# A helical minibinder on a DsbA-like surface

The surface this binder covers is built from loops and short stretches of helix around a CPYC motif, with aromatic rings set among polar groups. It belongs to the target, a DSBA-like thioredoxin domain-containing protein from Bacillota. All structures and outcomes here are computed, and none is measured in a laboratory.

Target sequence: MINIELFFDYACPYCYRGHKNLLNLLEYYPRIEITWRPCESHPYPETYFMHSDRAIQGMYYIQEHGGNLWKYHRLVYEACFDKNMDIASTDVLAGLAKQCGADHNAFKNCIEEDRYREQVLAGNRYAWGENRLDAVPSYRFGKHLLGSRDGLLVPVRELEDFFRKAAAVHQKDGPIQ

Starting binder, 75 residues: SPLDELYEFAQDDSASKNMVFAVISEAKKFGFRITREQLEELKRLVRERFSRSGGSDEAAMEAFFRIVEDMERSQ

Co-folded model of the target and the binder:
């Protein structure tokens, strides 16, 4: 399996567009696995129309307790940008998580109690501090980085080239038996 | 300012509200400026394509993001 780290924010419209491109490309790269690296582009105390910290905590909840994570990503983006819903609302998020197979009330209570706050903050430090990203979405395979330094939007052709190069490096190293 | 006008315009359009607010927030954060022509084109795209329930027209979304890219490069 080829592991690509994907840095994203649910409140970023470029990340939503990138998610659609990603789904189309992964059909052609079945050996690619995504490590999700959520981060906040506008964390408190910055004023912003939509803070994504609770939506990100919901991602960590789904990872820990089970559920359809790919569906959770899609539903959160769609709620935010297609339906203009408040993805900072725990009621909204709990409803989406239920559609993904999570227990509505357990999910809601967990997010209201801020149980994944440290994971959110660690994700922010990893993206903006340790990796010194300028923007999301960004994609990393080993030492190779796509995004952040090339502008906010990552065109599908550049993402495809990135995936192709990652697959070629894996072939050179040979299959793991 | 033209970005403030776009913000006020977006408050009246439920289908595109969060998308426009997100773009305005990025533009303000990076100090991007838009021309009156770009403002009117963004308004037309929001009215025509982004106001429809069920999501944005892909062509209108592409045009919208292309204008945003032009703002970024011109700064």
């Amino acid at each position: 399996m080829i592991n690509i780290e994907l840095f994203f924010d649910y409140a970023c419209p470029y990340c939503y567009r990138g998610h659609k491109n990603l789904l189309n490309l992964l059909e052609y790269y079945p050996r690619i696995e995504i490590t999700w690296r959520p981060c906040e582009s506008h964390p408190y105390p910055e004023t912003y129309f939509m803070h994504s910290d609770r939506a990100i905590q919901g991602m960590y909840y789904i990872q820990e307790h089970g559920g359809n994570l790919w569906k959770y990503h899609r539903l959160v983006y769609e709620a935010c940008f297609d339906k203009n819903m408040d993805i900072a609302s725990t009621d909204v998020l709990a409803g989406l998580a239920k559609q993904c197979g999570a227990d509505h009330n357990a999910f809601k209570n967990c997010i209201e109690e801020d149980r994944y706050r440290e994971q959110v903050l660690a994700g922010n430090r990893y993206a903006w501090g340790e990796n010194r990203l300028d923007a999301v979405p960004s994609y990393r395979f080993g030492k190779h980085l796509l995004g952040s330094r090339d502008g906010l939007l990552v065109p599908v052709r550049e993402l495809e080239d990135f995936f192709r190069k990652a697959a070629a490096v894996h072939q050179k190293d040979g299959p793991i038996q | 300012s033209p970005l403030d006008e776009l913000y006020e315009f977006a408050q009246d359009d439920s289908a595109s509200k969060n998308m426009v607010f997100a773009v305005i927030s990025e533009a303000k954060k990076f100090g991007f400026r838009i021309t009156r022509e770009q403002l009117e084109e963004l308004k037309r795209l929001v009215r025509e394509r982004f106001s429809r329930s069920g999501g944005s027209d892909e062509a209108a979304m592409e045009a919208f993001f292309r204008i945003v890219e032009d703002m970024e490069r011109s700064q």

At first the binder relies on helix 2. Its N18 hydrogen-bonds to the backbone of target C80 and M85, and its K17 meets target N84. Binder M19, F21 and A22 together cover target P13, F49 and F81. Farther along, binder S25 rests on target Y48, while binder E26 and K29 reach target H42.

Each step mutates the running best, and its mutations are carried forward only if predicted binding improves.

## Step 1: F21W and F65M

Consider F21W with F65M, a pair predicted to worsen binding. Binder F21 lies against target F49, whereas F65, in binder helix 4, has no stable contact with the target. The variant cannot be placed reliably, so contacts do not reveal whether the larger ring or a change within the binder is responsible. The starting design remains the running best.

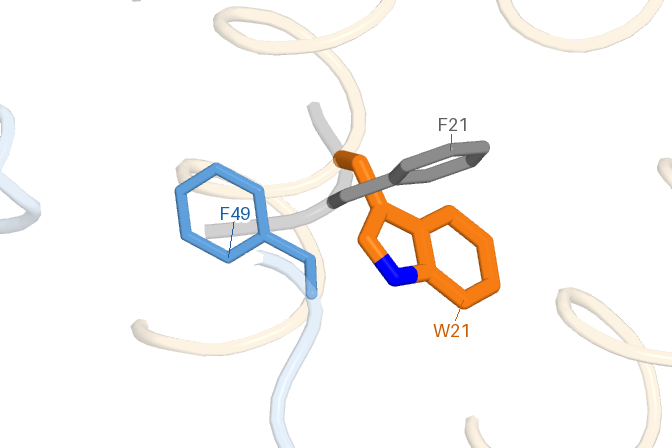
F21W beside target F49, with the old side chain in gray, the new one in orange and the target in blue. In every panel, a dashed line is a polar contact in that particular model; the discussion ignores those that don't recur across predictions.

## Step 2: N18R and A22I

What N18R and A22I do is sharply reduce predicted binding. The short amide of binder N18 bonds to the target backbone, and the methyl of A22 fits against target P13 and F49. Both replacements are larger and may hold helix 2 away from the surface, although no dependable complex emerges to show this.

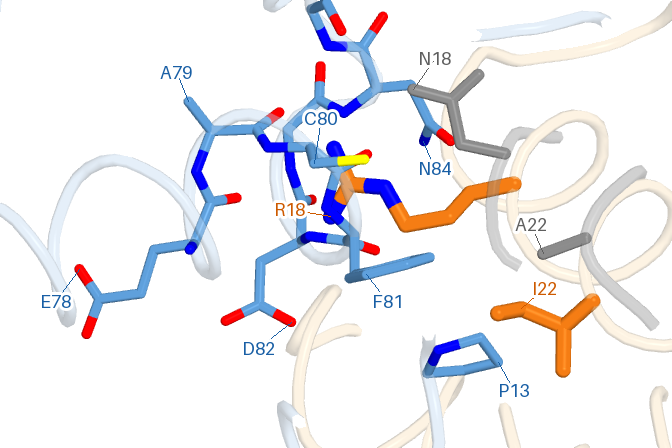
N18R and A22I laid onto the earlier design's pose, near target P13, C80, F81, N84 and M85.

## Step 3: N18I, S25A, E26A and F30Y

The outcome of N18I, S25A, E26A and F30Y is a large loss of predicted binding. These helix 2 mutations remove the groups that hydrogen-bond to target C80, M85 and H42, trim the serine beside target Y48, and add a hydroxyl to a ring that grazes target D134. The binder's placement becomes uncertain, plausibly because its polar anchors are gone.

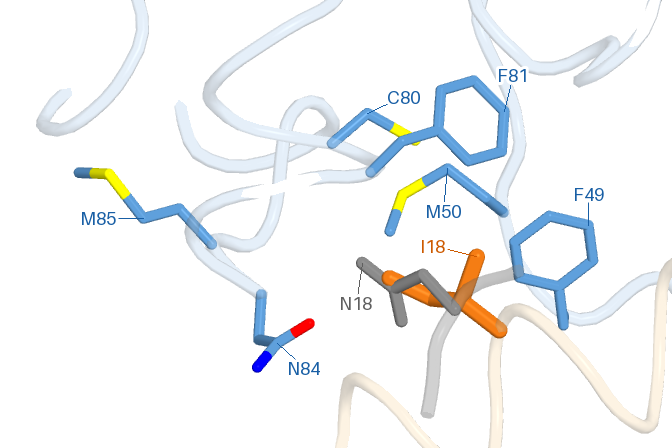
N18I among target F49, M50, C80, F81, N84 and M85.

## Step 4: M19K and F21W

Relative to the running best, M19K with F21W leaves the predicted association about the same. Binder W21 lies on target F49 as the phenylalanine does. K19 gives up the methionine's packing on target P13 and F81 and brings a positive charge near target R17. The binder shifts, and its S16 gains a hydrogen bond to target N84, which may compensate. Tryptophan's tolerance here casts suspicion on F65M in step 1. Neither mutation is kept.

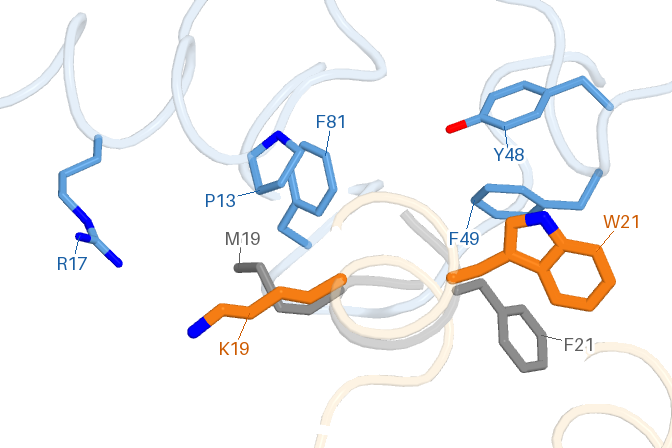
M19K and F21W with target P13, R17, Y48, F49 and F81.

## Step 5: P2Y and E26Y

Consider P2Y with E26Y, which together improve predicted binding. In helix 2, E26 offers a hydrogen bond to target H42. Y26 instead bonds to target D9 and nestles among target A11, C12, P13, Y14, S41, H42 and Y48. Tyrosine seems suited to this site, with a ring to cover the surface and a hydroxyl to meet the aspartate.

In helix 1, P2 makes no lasting contact, but Y2 lies against target Y14, G151 and L153, hydrogen-bonds to target S148, and pairs its backbone with that of G151. As the binder repositions, its V23 gains a backbone hydrogen bond to target Y14, and its M19 leaves target P13. Either tyrosine could account for the gain, and both enter the running best.

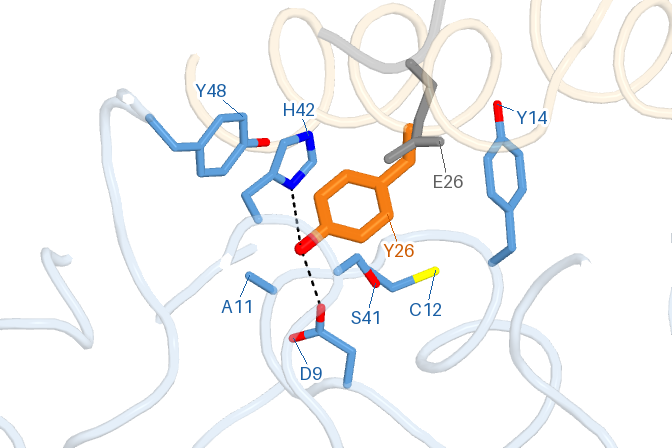
E26Y among target D9, A11, C12, Y14, S41, H42 and Y48.

## Step 6: Y26F and A27P

What Y26F and A27P do is greatly reduce modelled binding. Lacking the hydroxyl, binder F26 loses the bond to target D9 and its contact with target S41, H42 and Y48. Binder A27 only brushes target Y14, but proline removes a backbone hydrogen-bond donor and may distort helix 2. The two effects cannot be separated.

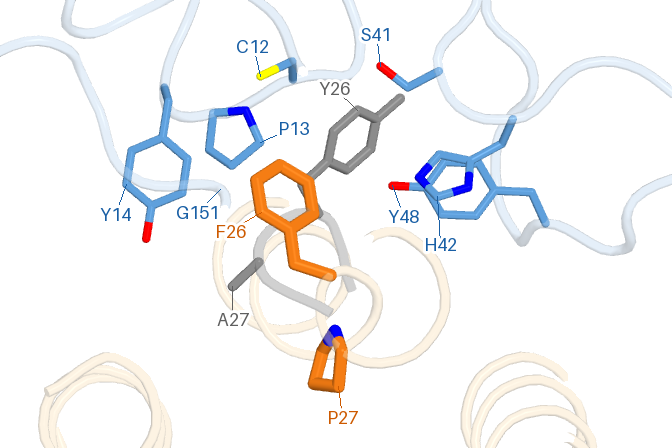
Y26F and A27P near target C12, P13, Y14, S41, H42, Y48 and G151.

## Step 7: S1T, E8W, A22L and F30M

The outcome of S1T, E8W, A22L and F30M is a steep fall in predicted binding. In the running best, E8 forms a salt bridge with target R17, A22 sits against target P13 and F81, and F30 covers target C12, Y14, S41, A135 and V136. Binder S1 is peripheral. The variant has no trustworthy bound arrangement, and a lost charge pair, crowding by leucine and a missing ring are all possible causes.

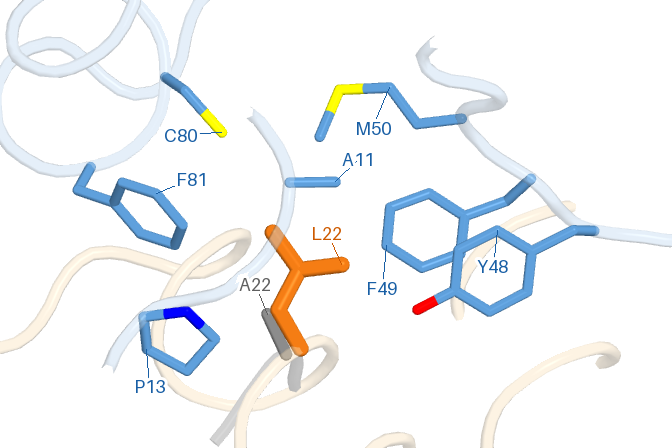
A22L with target P13, F49, F81 and their neighbours.

## Step 8: Y2W and K17Y

Relative to the running best, Y2W with K17Y greatly weakens the computed association. Binder Y17 preserves the lysine's contacts with target N84. W2 touches target Y14 and L152 but loses the hydrogen bonds to target S148 and G151, and the backbone bond from binder V23 to target Y14 also disappears. Position 2 is the likelier cause, since an indole reproduces neither the shape nor the hydroxyl of tyrosine.

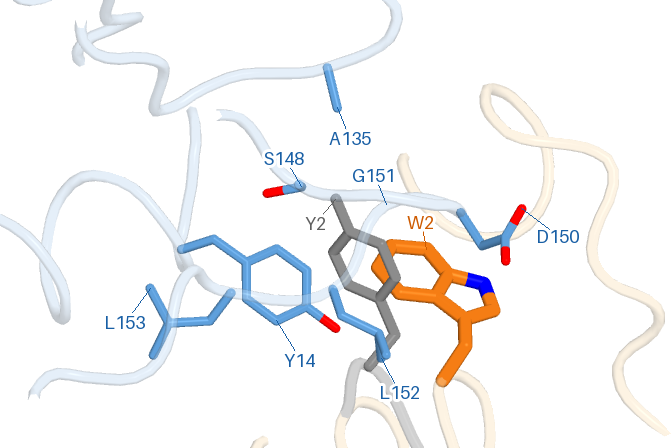
Y2W beside target Y14, S148, G151, L152 and L153.

## Step 9: E5L and L39A

Consider E5L with L39A, a pair expected to improve binding. In helix 1, E5 forms a salt bridge with target R17 while lying against target Y14 and L153. L5 gives up the bridge but stays on Y14 and L153, whose nonpolar surfaces probably suit leucine better than a carboxylate. Position 39, in binder helix 3, has no persistent target contact before or after, so any contribution would be indirect. Both mutations are carried forward.

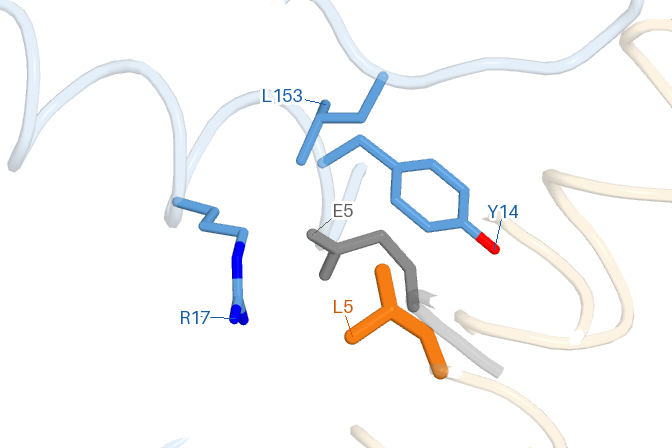
E5L with target Y14, R17 and L153.

## Step 10: L5F, S16E, N18Q and F30Y

What L5F, S16E, N18Q and F30Y do is severely reduce predicted binding. Each enlarges a binder side chain already touching the target. S16 and N18 hydrogen-bond to the target backbone, where extra length could spoil the geometry, while L5 rests on target Y14 and L153, and F30 on the patch around target A135. With no reliable placement for the variant, the cause stays unresolved.

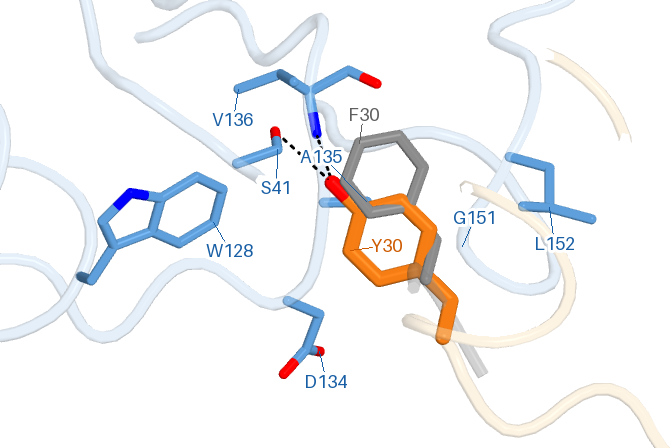
F30Y near target S41, W128, D134, A135 and V136.

## Step 11: S16T, V23A, K29R and R66K

The outcome of S16T, V23A, K29R and R66K is a gain in predicted binding. T16, in the loop before helix 2, keeps serine's hydrogen bond to the backbone of target F81 and adds packing against target F81 and D82. Binder A23 sheds valine's packing on target P13 and Y14 but retains the backbone bond to Y14. R29 holds target S41 and H42 without lysine's salt bridge to target E46, and K66 in helix 4 makes no regular contact. Threonine's extra methyl is a plausible contributor, though it is not tested alone. All four join the running best.

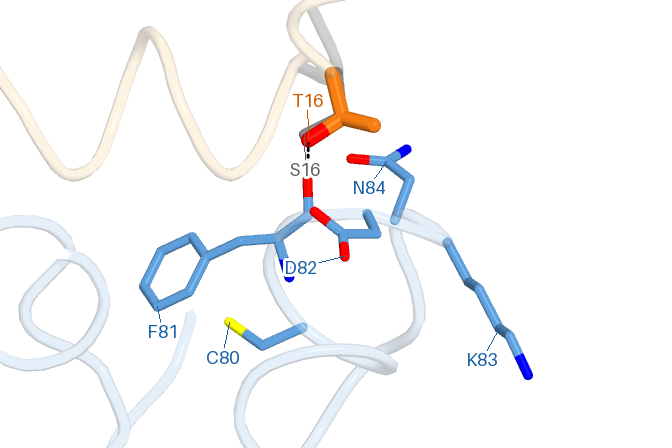
S16T beside target C80, F81, D82, K83 and N84.

## Step 12: Y2Q and R29Y

Relative to the running best, Y2Q with R29Y makes the predicted association much weaker. Binder Y29 keeps arginine's contacts with target S41 and H42. Q2 hydrogen-bonds to target S148 and the L153 backbone but loses the ring's packing on target Y14, G151 and L153. This suggests that polar bonds cannot replace aromatic coverage here.

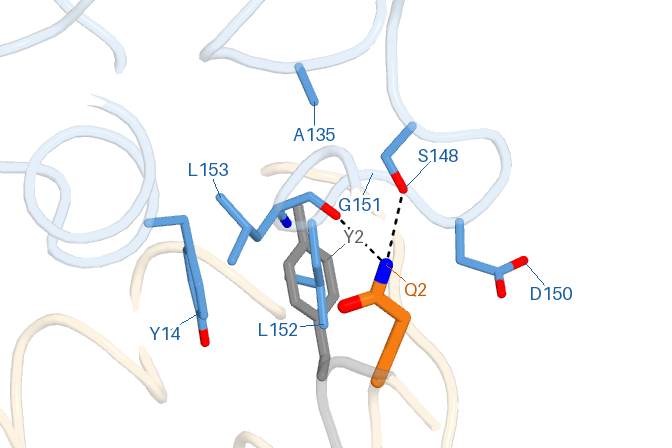
Y2Q with target Y14, S148, G151, L152 and L153.

## Step 13: A22V and Y26G

Consider A22V with Y26G, which makes computed binding far worse. Binder V22 retains target P13 and F81 and adds target F49. Glycine at binder position 26 vacates the whole tyrosine site, including the bond to target D9, and the contacts of helix 1 rearrange. The emptied site is the most likely explanation.

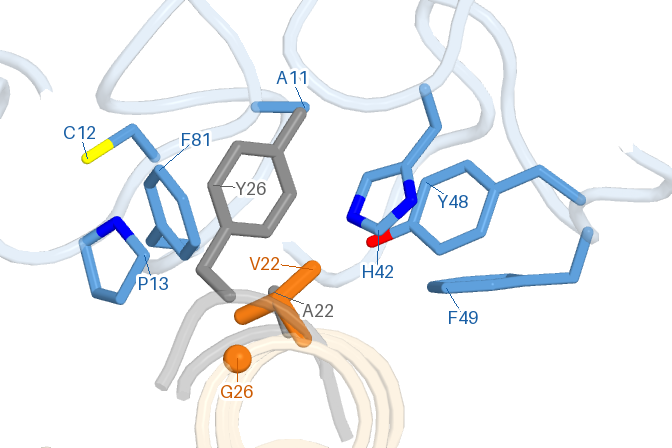
Y26G and A22V among target A11, C12, P13, H42, Y48, F49 and F81.

## Step 14: N18L and F32T

What N18L and F32T do is reduce predicted binding. Binder L18 is close to asparagine in size and fits against target F49, M50, C80 and N84, but its side chain cannot hydrogen-bond to the backbone of target C80 and M85. T32, in a binder loop, merely skims target G151. Packing at position 18 thus appears a poor substitute for the amide.

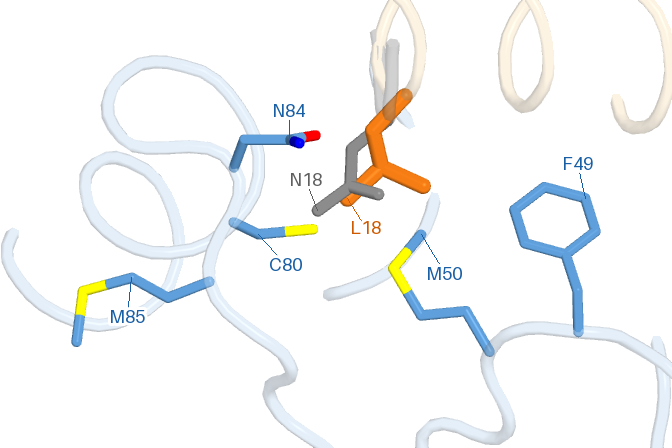
N18L with target F49, M50, C80, N84 and M85.

## Step 15: A22I and A23F

The outcome of A22I and A23F is a large loss of modelled binding. These binder alanines lie where helix 2 passes close to target P13, Y14 and F81. Bulky replacements probably prevent that approach, although the variant's position is too uncertain to identify a clash.

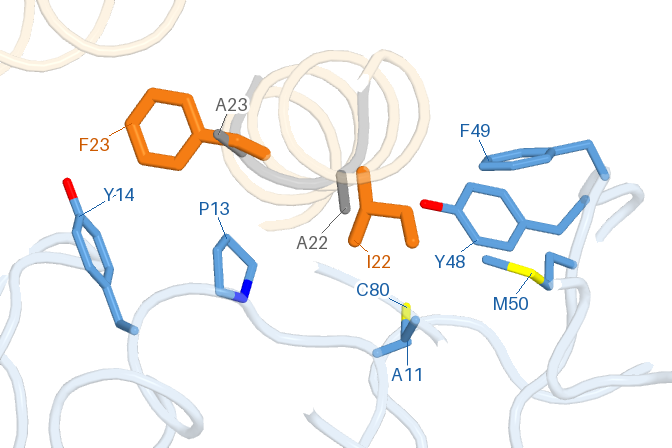
A22I and A23F near target A11, P13, Y14, Y48 and F49.

## Step 16: K17D and F21L

Relative to the running best, K17D with F21L strengthens the predicted association. In helix 2, L21 keeps the contact with target F49 using a smaller side chain, while D17 loses the backbone hydrogen bond to target N84 and only grazes that residue. The contacts do not explain the gain. Aspartate near the start of a helix can stabilize it, which is one possibility. Both mutations are kept.

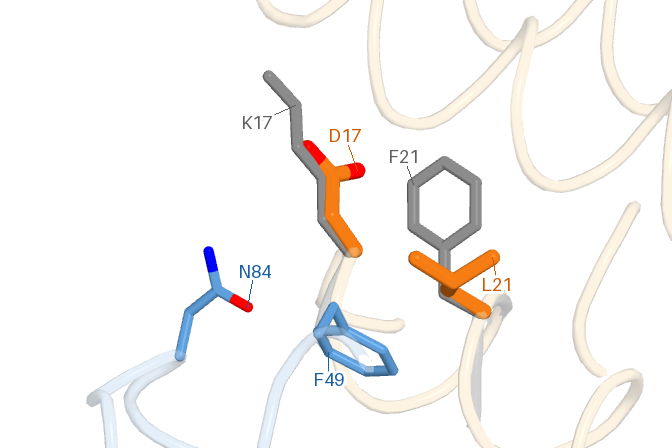
F21L and K17D with target F49 and N84.

## The resulting design

The design from step 16 is the overall best, with a confidently modelled interface and far better predicted binding than the start. It carries P2Y, E5L, S16T, K17D, F21L, V23A, E26Y, K29R, L39A and R66K.

Final sequence: SYLDLLYEFAQDDSATDNMVLAAISYAKRFGFRITREQAEELKRLVRERFSRSGGSDEAAMEAFFKIVEDMERSQ

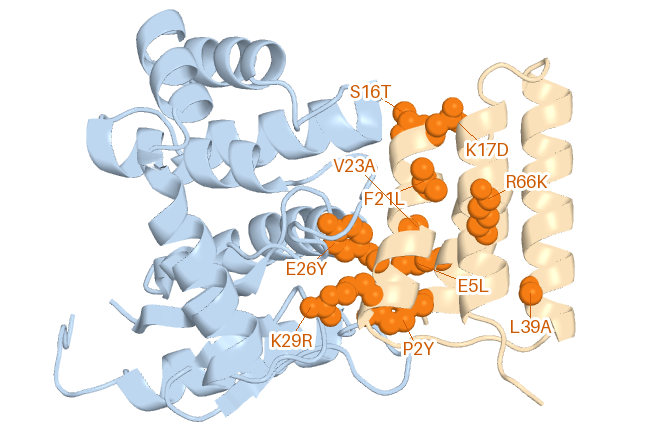
The final complex, with the target in pale blue, the binder in pale orange and the side chains that differ from the start as orange spheres.

## What this target wants from a binder

The predictions favor a helix laid closely across target P13 and held by both packing and hydrogen bonds. Tyrosine at binder position 26 fills the site beside target C12 and H42 and bonds to target D9. Asparagine at 18 engages the backbone of target C80 and M85, supported by a small hydroxyl-bearing residue at 16. Between these anchors, alanines at 22 and 23 appear to permit a close approach. A hydrophobic residue at 21 covers target F49, and phenylalanine at 30 covers target A135 and V136. On helix 1, tyrosine at 2 and leucine at 5 extend the interface over target Y14 and L153.

The predictions disfavor variants that replace binder Y2, N18, Y26 or F30, add bulk at 22 or 23, or put proline within helix 2. Salt bridges to target R17 from position 5 and to target E46 from position 29 seem dispensable. Because every step combines mutations, each of these preferences is an inference from groups of changes.